The target is a DUF2829 domain-containing protein from Streptomyces.

Target sequence: MDYSDALRVIKAGGRVARRSWVEPGKYIFWTPAATVETPDGRCVERVGHALFFRPFKGENGQVEPWLPSFDAQAGEDWYDLGTEG

Starting minibinder sequence: SVVRRLRRRRDEVRREADRYIAAGNYGMASELFEKLIEELARYLWGDEADALSPDEKRRIEEIYANVRRIMEENLPPPYGQ

The predicted pose of the binder on its target:
Amino acid sequence: MDYSDALRVIKAGGRVARRSWVEPGKYIFWTPAATVETPDGRCVERVGHALFFRPFKGENGQVEPWLPSFDAQAGEDWYDLGTEG
Amino acid sequence: SVVRRLRRRRDEVRREADRYIAAGNYGMASELFEKLIEELARYLWGDEADALSPDEKRRIEEIYANVRRIMEENLPPPYGQ
């Protein structure tokens, strides 16, 4: 699937990965919007965004912001790891 | 040999990443290391793995572990750069 389809899958609660990713277990997923309180006491929306899970980064794996490269956005080798159970 | 080439690549990537780290650009440094990780992964889990001797695979596993340790020691986790 292409990247627009990949985004549709993760926004629906799924997980997607690229077939070009050789290191096992990496995927992206969606964190929905949430209300957060700033240090000065304001309640504001943190917008929803994609997160990147890297299982072999750090001691127990790491979740970081998904910052897509142009190659990732143009990629057509995205696949669905299955629906959230 | 493939092991010697991958060690040279690690050292090369380390030097370039260190320049980005010194400039506070942890995002670029992380990207360089992760690109090297994907290159190493081709030998450990990918289509290059079948051509390796057990000793070569063991040595490449050591390079992979060393790169992961360098990243852990030199990049803040989570990096929000």
């Amino acid at each position: 699937m292409d990247y627009s389809d990949a985004l549709r899958v993760i926004k629906a609660g799924g997980r997607v990965a690229r077939r070009s990713w050789v290191e096992p277990g990496k995927y992206i997923f969606w964190t929905p919007a949430a209300t957060v309180e700033t240090p000065d006491g304001r309640c504001v929306e943190r917008v929803g965004h994609a997160l990147f899970f890297r299982p072999f980064k750090g001691e127990n794996g790491q979740v970081e912001p998904w910052l897509p490269s142009f190659d990732a956005q143009a990629g057509e080798d995205w696949y669905d790891l299955g629906t959230e159970g | 040999s493939v092991v010697r080439r991958l060690r040279r690549r690690r050292d090369e990537v380390r030097r370039e990443a260190d320049r980005y780290i010194a400039a506070g650009n942890y995002g670029m440094a992380s990207e360089l290391f992760e690109k090297l990780i994907e290159e190493l992964a081709r030998y450990l889990w990918g289509d290059e793995a079948d051509a390796l001797s057990p000793d070569e695979k063991r040595r490449i596993e050591e390079i992979y572990a060393n790169v992961r340790r360098i990243m852990e020691e030199n990049l803040p986790p989570p990096y929000g750069q």

All structures and binding effects described here are computed, and none has been measured.

With A65Y in place on the binder's third helix, predicted binding falls. The original alanine makes no lasting contact with the target, and the tyrosine variant cannot be placed reliably in a complex, so there are no new contacts to explain the loss. The starting design remains the reference.

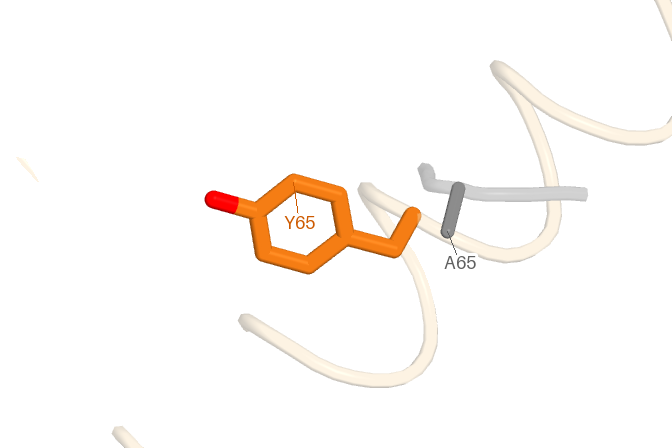
The A65Y change, with no target residue near enough to draw; close-ups show old side chains in gray, new ones in orange and target residues in blue. In every panel, a dashed line is a polar contact in that particular model; a bond that most other predictions lack is treated as absent in the text.

The binder bearing both A65Y and E72R is predicted to hold the target far better than the reference. Neither third-helix position previously made steady contact. Now, in a shifted pose, Y65 rests against target F56 and K57, while R72 lies against target F56 and Q62 and forms a salt bridge with target E59. Binder R68 also gains a hydrogen bond to the backbone of target P55, although binder W45 leaves target F56.

Since the tyrosine alone was unfavorable, E72R makes the difference in this background. Reversing the charge plausibly lets the helix settle beside the acidic E59, bringing the ring within reach of the same target loop. Both changes are carried forward in the new reference.

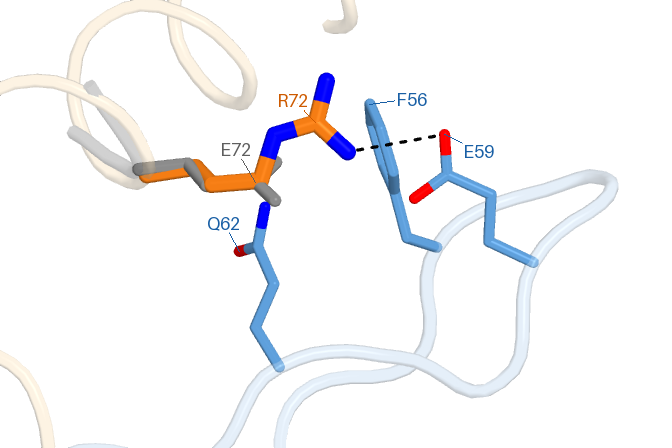
E72R with target F56, E59 and Q62, the old binder laid onto the new pose.

G80L in the binder is expected to lower affinity for the target. The glycine, in the C-terminal tail, only grazes target R46, and the leucine finds no steady partner, while nearby binder P78 loses contact with target L51. The tail may need the backbone freedom of glycine, which is retained.

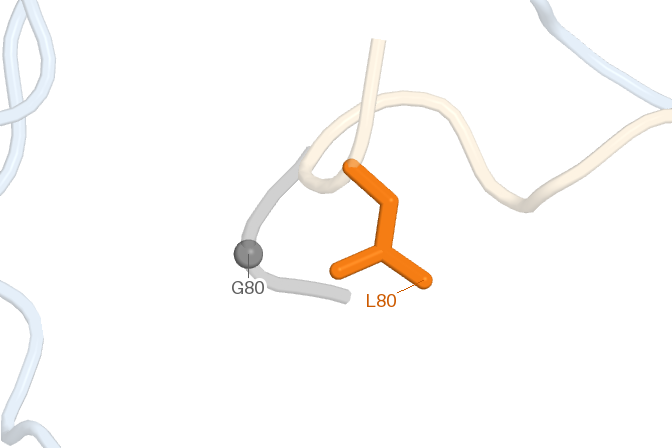
G80L, the old binder laid onto the new pose, with no target residue near enough to draw.

With R42Y and Y65F in place, predicted binding falls sharply. In the reference, R42 on the binder's second helix brushes target V22, and Y65 lies against target F56 and K57. The variant adds a bulky ring at the first site and removes a hydroxyl at the second. It yields no dependable complex, and the loss cannot be assigned to either change.

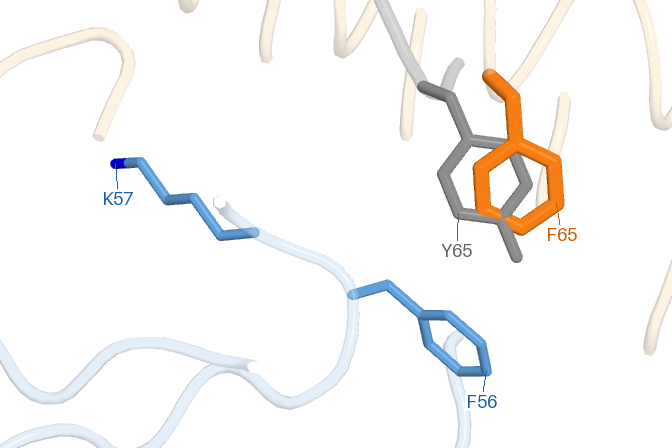
Y65F with target F56 and K57.

The binder bearing E34I and P77T is modelled as binding much more weakly than the reference. E34, on the second helix, forms salt bridges with target K26 and R54, whereas isoleucine makes no steady contact. In the tail, T77 reaches target E64 and L67, where the proline only skimmed target P65. The pose shifts, and binder I37 and E38 lose contacts along the target's W21 to E23 stretch. The missing salt bridges are a likely cause, although the two changes are not separated.

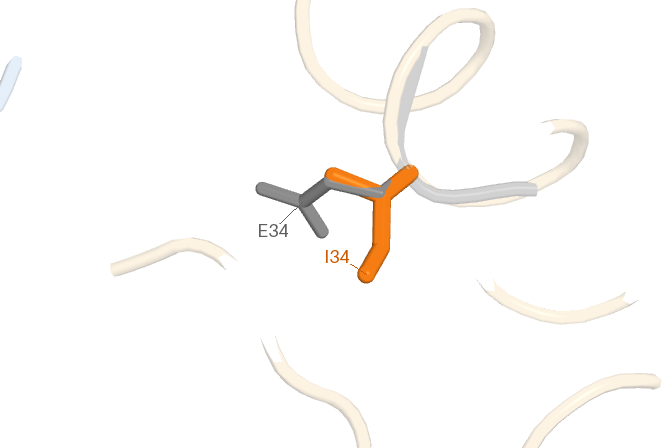
E34I, the old binder laid onto the new pose, with no target residue near enough to draw.

A41R together with P78Y is expected to lower affinity greatly. Binder A41, on the second helix, sits against target V22 and E23, and binder P78 nestles among target L51, V63 and E64. Both replacements are much larger, and the variant has no trustworthy bound arrangement. Arginine might seem a natural partner for E23, but a site that fits a methyl group may have no room for it.

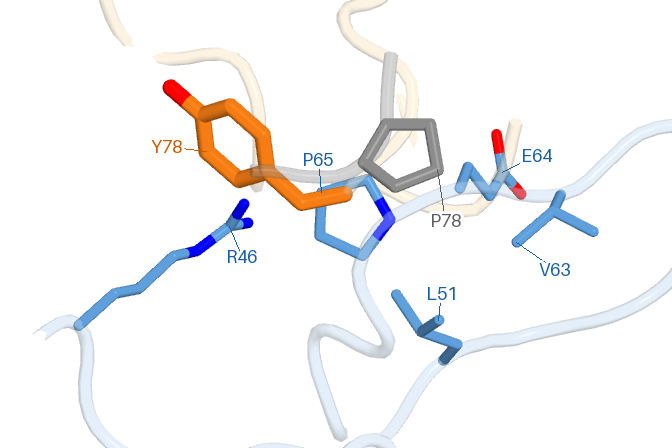
P78Y laid onto the earlier design's pose, with target R46, L51, V63, E64 and P65.

With E34V and G46N in place, computed binding drops steeply. Valine cannot reproduce the salt bridges from binder E34 to target K26 and R54, and it is also less suited to a helix. Asparagine replaces a binder loop glycine that has only fleeting contact with target V22. No reliable complex emerges, so either change could be responsible, though the result echoes the earlier hydrophobic replacement of E34.

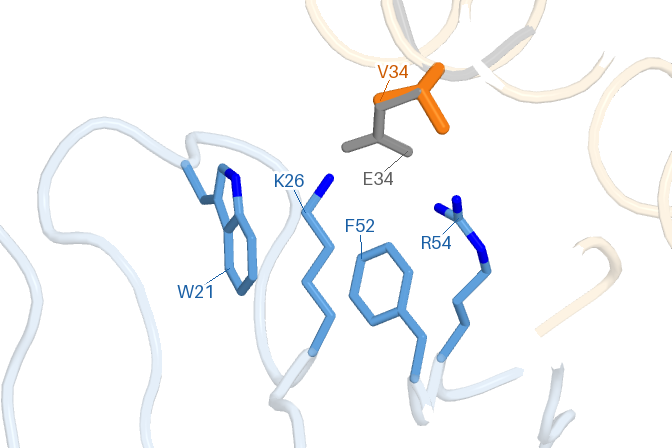
E34V laid onto the earlier design's pose, with target W21, K26, F52 and R54.

The binder bearing A41L and Y64A is predicted to bind far less well than the reference. Y64, on the third helix, both leans on target E23 and hydrogen-bonds to it, and alanine can offer neither the ring nor the hydroxyl. Leucine meanwhile adds bulk where binder A41 meets target V22 and E23. The variant's placement is uncertain, but both changes plausibly disturb the pocket that the binder forms around E23.

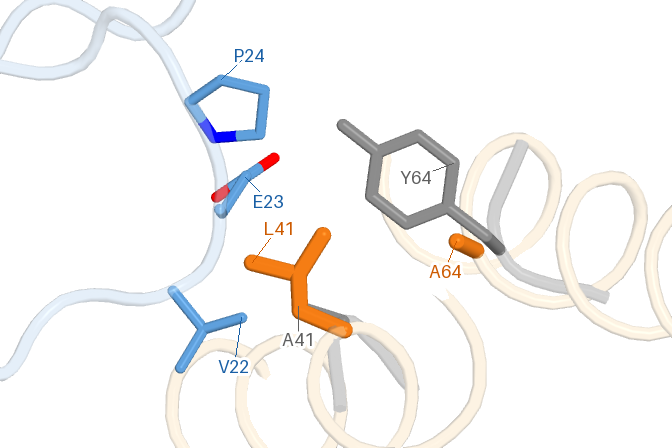
A41L and Y64A laid onto the earlier design's pose, with target V22, E23 and P24.

E38D combined with P78Y is expected to leave affinity essentially intact. Binder E38, on the second helix, touches target W21 and V22, hydrogen-bonds to the backbone of V22 and E23, and forms a salt bridge with target K26. The shorter aspartate gives up these contacts yet keeps a negative charge near target E23. As the pose shifts, Y78 settles against target P65 and L67, and binder E61 gains a salt bridge with target K57.

Gains may offset losses here, and the reference is unchanged. That P78Y can be accommodated also makes A41R the likelier cause of the earlier loss.

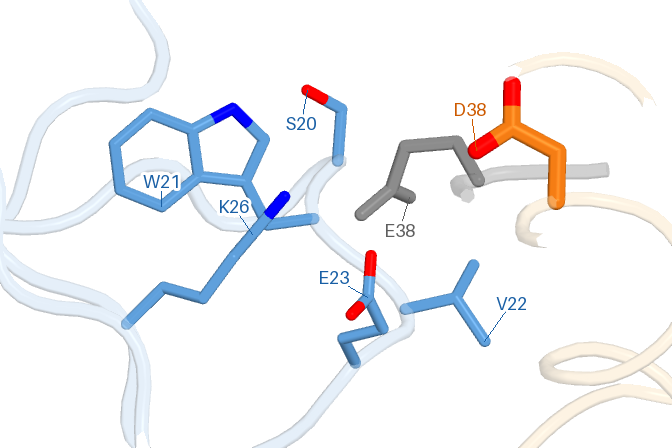
E38D with target S20, W21, V22, E23 and K26.

With A41V and W45Y in place, predicted binding is much reduced. These residues lie a turn apart on the binder's second helix, A41 against target V22 and E23, and W45 against target E23 and P24. The variant cannot be positioned with any certainty. A branched valine may crowd the target loop while the smaller ring covers less of it, but the two effects cannot be distinguished.

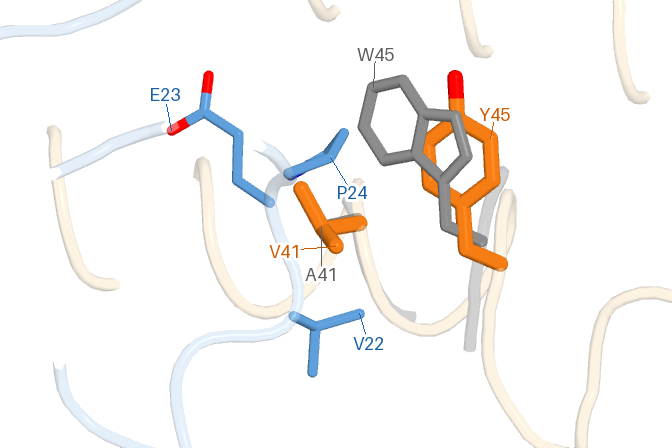
W45Y and A41V laid onto the earlier design's pose, with target V22, E23 and P24.

The binder bearing Y65Q alone is predicted to grip the target less well than the reference. Glutamine still reaches target K57 but loses the tyrosine's contact with target F56. Binder R68 also loses a hydrogen bond to target Q62 and lies near the like charges of target K26 and R54. This suggests that, once R72 is present, the tyrosine contributes in its own right, probably through contact between aromatic rings. Y65 is kept.

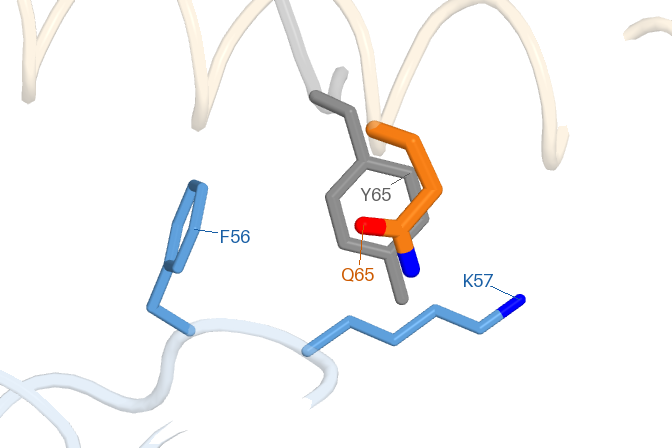
Y65Q with target F56 and K57.

R69V and Y79N in the binder are expected to lower affinity considerably. R69, on the third helix, only just reaches target F56. Y79, in the tail, lies against target R46, H49 and P65 and makes a backbone hydrogen bond to R46. No credible complex is obtained for the variant. Loss of the tyrosine's broad surface is one possible reason, and a valine that unsettles the helix is another.

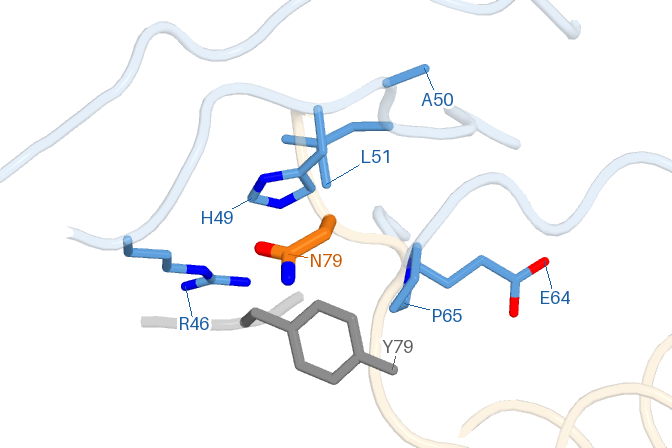
Y79N laid onto the earlier design's pose, with target R46, H49, A50, L51, E64 and P65.

With E34L alone in place, predicted binding falls a long way, and the binder no longer adopts a well-defined position on the target. This variant isolates the position altered earlier to isoleucine and valine. Leucine suits a helix well, so the simplest inference covering all three is that the carboxylate matters. Its salt bridges at the basic patch of target K26 and R54 appear to outweigh any repulsion from target E23.

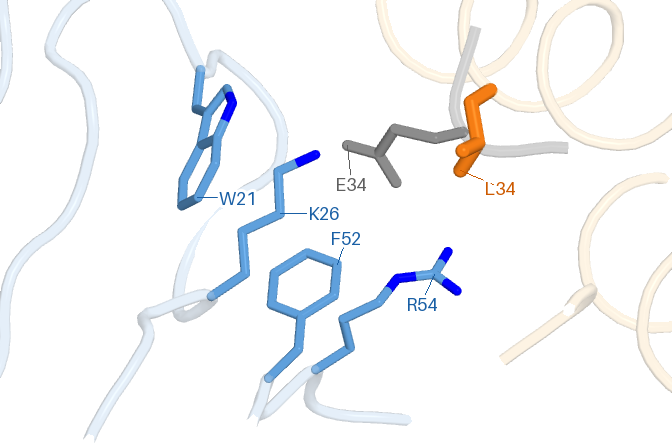
E34L with target W21, K26, F52 and R54.

The binder bearing A41I and G80N is modelled as a far weaker partner than the reference. Isoleucine enlarges the side chain facing target V22 and E23, and asparagine replaces the tail glycine at the edge of target R46. The bound geometry is again unresolved. Arginine, leucine, valine and isoleucine at binder position 41 have all accompanied large losses, which points to a tight site, although each came with a second change.

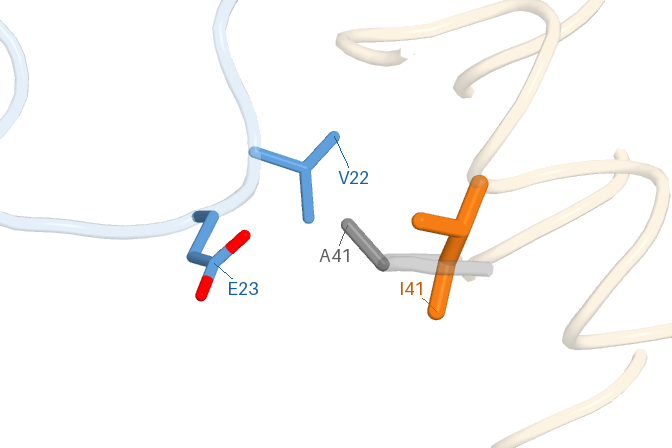
A41I with target V22 and E23.

E38Q together with R42Q is expected to raise affinity for the target. Binder E38 carried a negative charge close to target E23, whereas the neutral Q38 hydrogen-bonds to that residue. Q42, like the arginine before it, only brushes target V22. The pose shifts, and binder E61 forms a salt bridge with target K57. Binder positions 34 and 38 both lose their salt bridges to target K26, and binder I37 and A41 draw away from target E23.

Exchanging repulsion for a hydrogen bond is a plausible explanation, consistent with the absence of a gain when aspartate kept the charge. Neither change is tested alone, however, and both pass into the new reference.

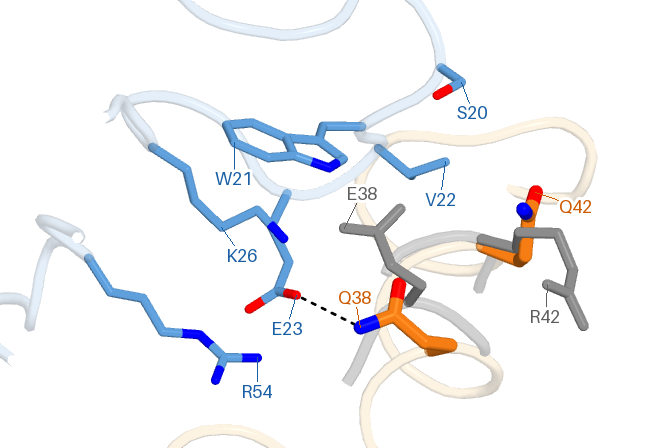
E38Q and R42Q with target S20, W21, V22, E23, K26 and R54.

With Y65V and P77A in place, computed binding declines sharply. Binder P77 has no steady target contact in this reference, while Y65 still rests against target F56 and K57. The variant gives no dependable complex. A short valine probably cannot cover the same surface, in keeping with the glutamine result, though removing the proline could also loosen the tail.

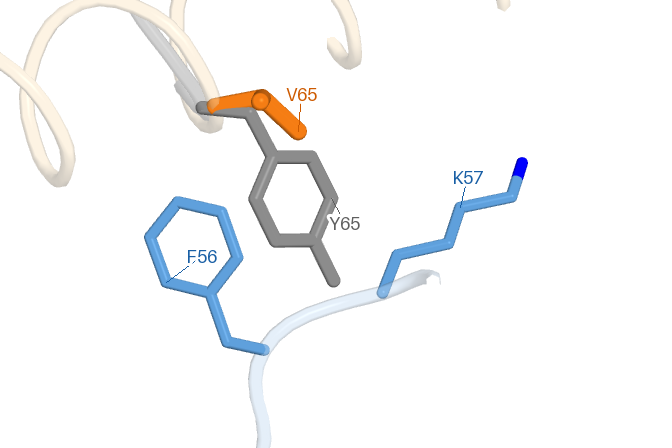
Y65V laid onto the earlier design's pose, with target F56 and K57.

The binder bearing Y65F and R72Y is predicted to attach far more weakly than the reference. Phenylalanine preserves the ring facing target F56 and K57, but tyrosine cannot replace the salt bridge between binder R72 and target E59. No reliable placement is found. The result fits the earlier importance of R72, although Y65F has now appeared in two unfavorable pairs and the hydroxyl may matter too.

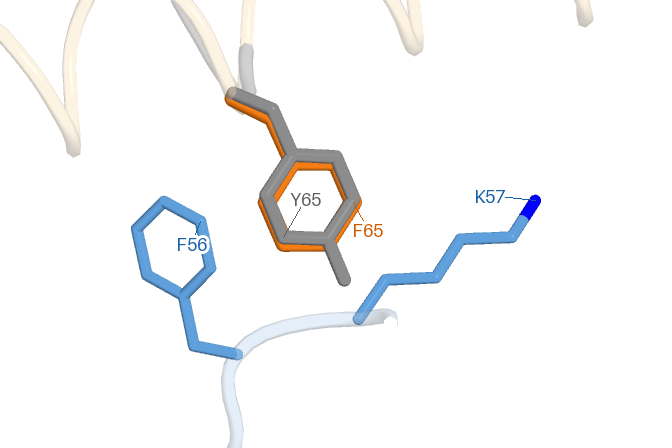
Y65F laid onto the earlier design's pose, with target F56 and K57.

Q81M in the binder is expected to raise affinity for the target. The terminal glutamine touches only target F52. Methionine keeps that contact, extends across target R54 and E64, and makes a backbone hydrogen bond to target Q62, while binder Q42 settles against target V22. A flexible, nonpolar side chain probably suits the surface formed by the phenylalanine ring and the aliphatic stems of its charged neighbors on these strands. The change is kept.

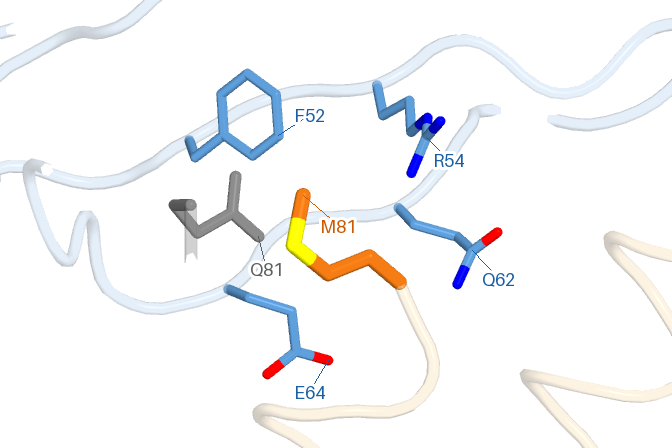
Q81M with target F52, R54, Q62 and E64, the old binder laid onto the new pose.

This variant is the best design overall. It combines E38Q, R42Q, A65Y, E72R and Q81M, forms a confidently modelled interface, and is predicted to bind far better than the starting design.

Final minibinder sequence: SVVRRLRRRRDEVRREADRYIAAGNYGMASELFEKLIQELAQYLWGDEADALSPDEKRRIEEIYYNVRRIMRENLPPPYGM

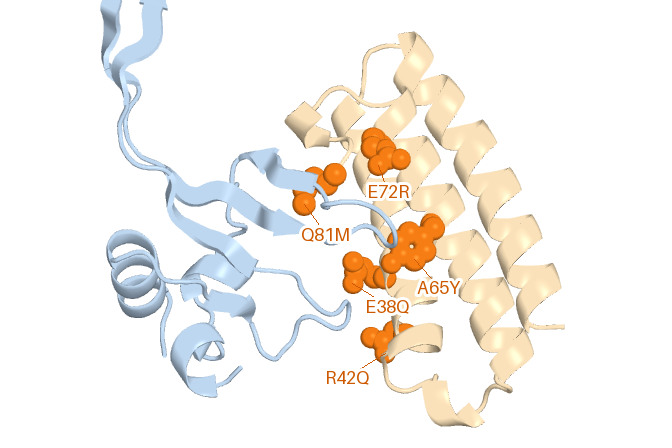
The whole final complex, with the target in pale blue, the binder in pale orange and side chains that differ from the start as orange spheres.

The predictions favor a binder that holds two target loops and the strands beside them. At the loop from V22 to P24, they favor a small residue at binder position 41, the broad ring of W45, and neutral hydrogen-bond partners for target E23 at Q38 and Y64, with Q42 alongside target V22. These preferences all rest on paired changes. At the loop from P55 to E59, they favor tyrosine at binder position 65 against target F56 and K57, together with arginine at 72 to pair with target E59. Binder R68 and R69 add contact with target F56, and binder E61 pairs with target K57.

On the strands, the predictions favor an acidic residue at binder position 34 opposite target R54, and a flexible tail in which G80 precedes a methionine lying over target F52, R54 and E64. They argue against hydrophobic replacements for binder E34, leucine at 80, and smaller side chains at 65 once R72 is present. More tentatively, they disfavor added bulk at binder position 41, removal of the arginine at 72, and a negative charge at 38 beside target E23.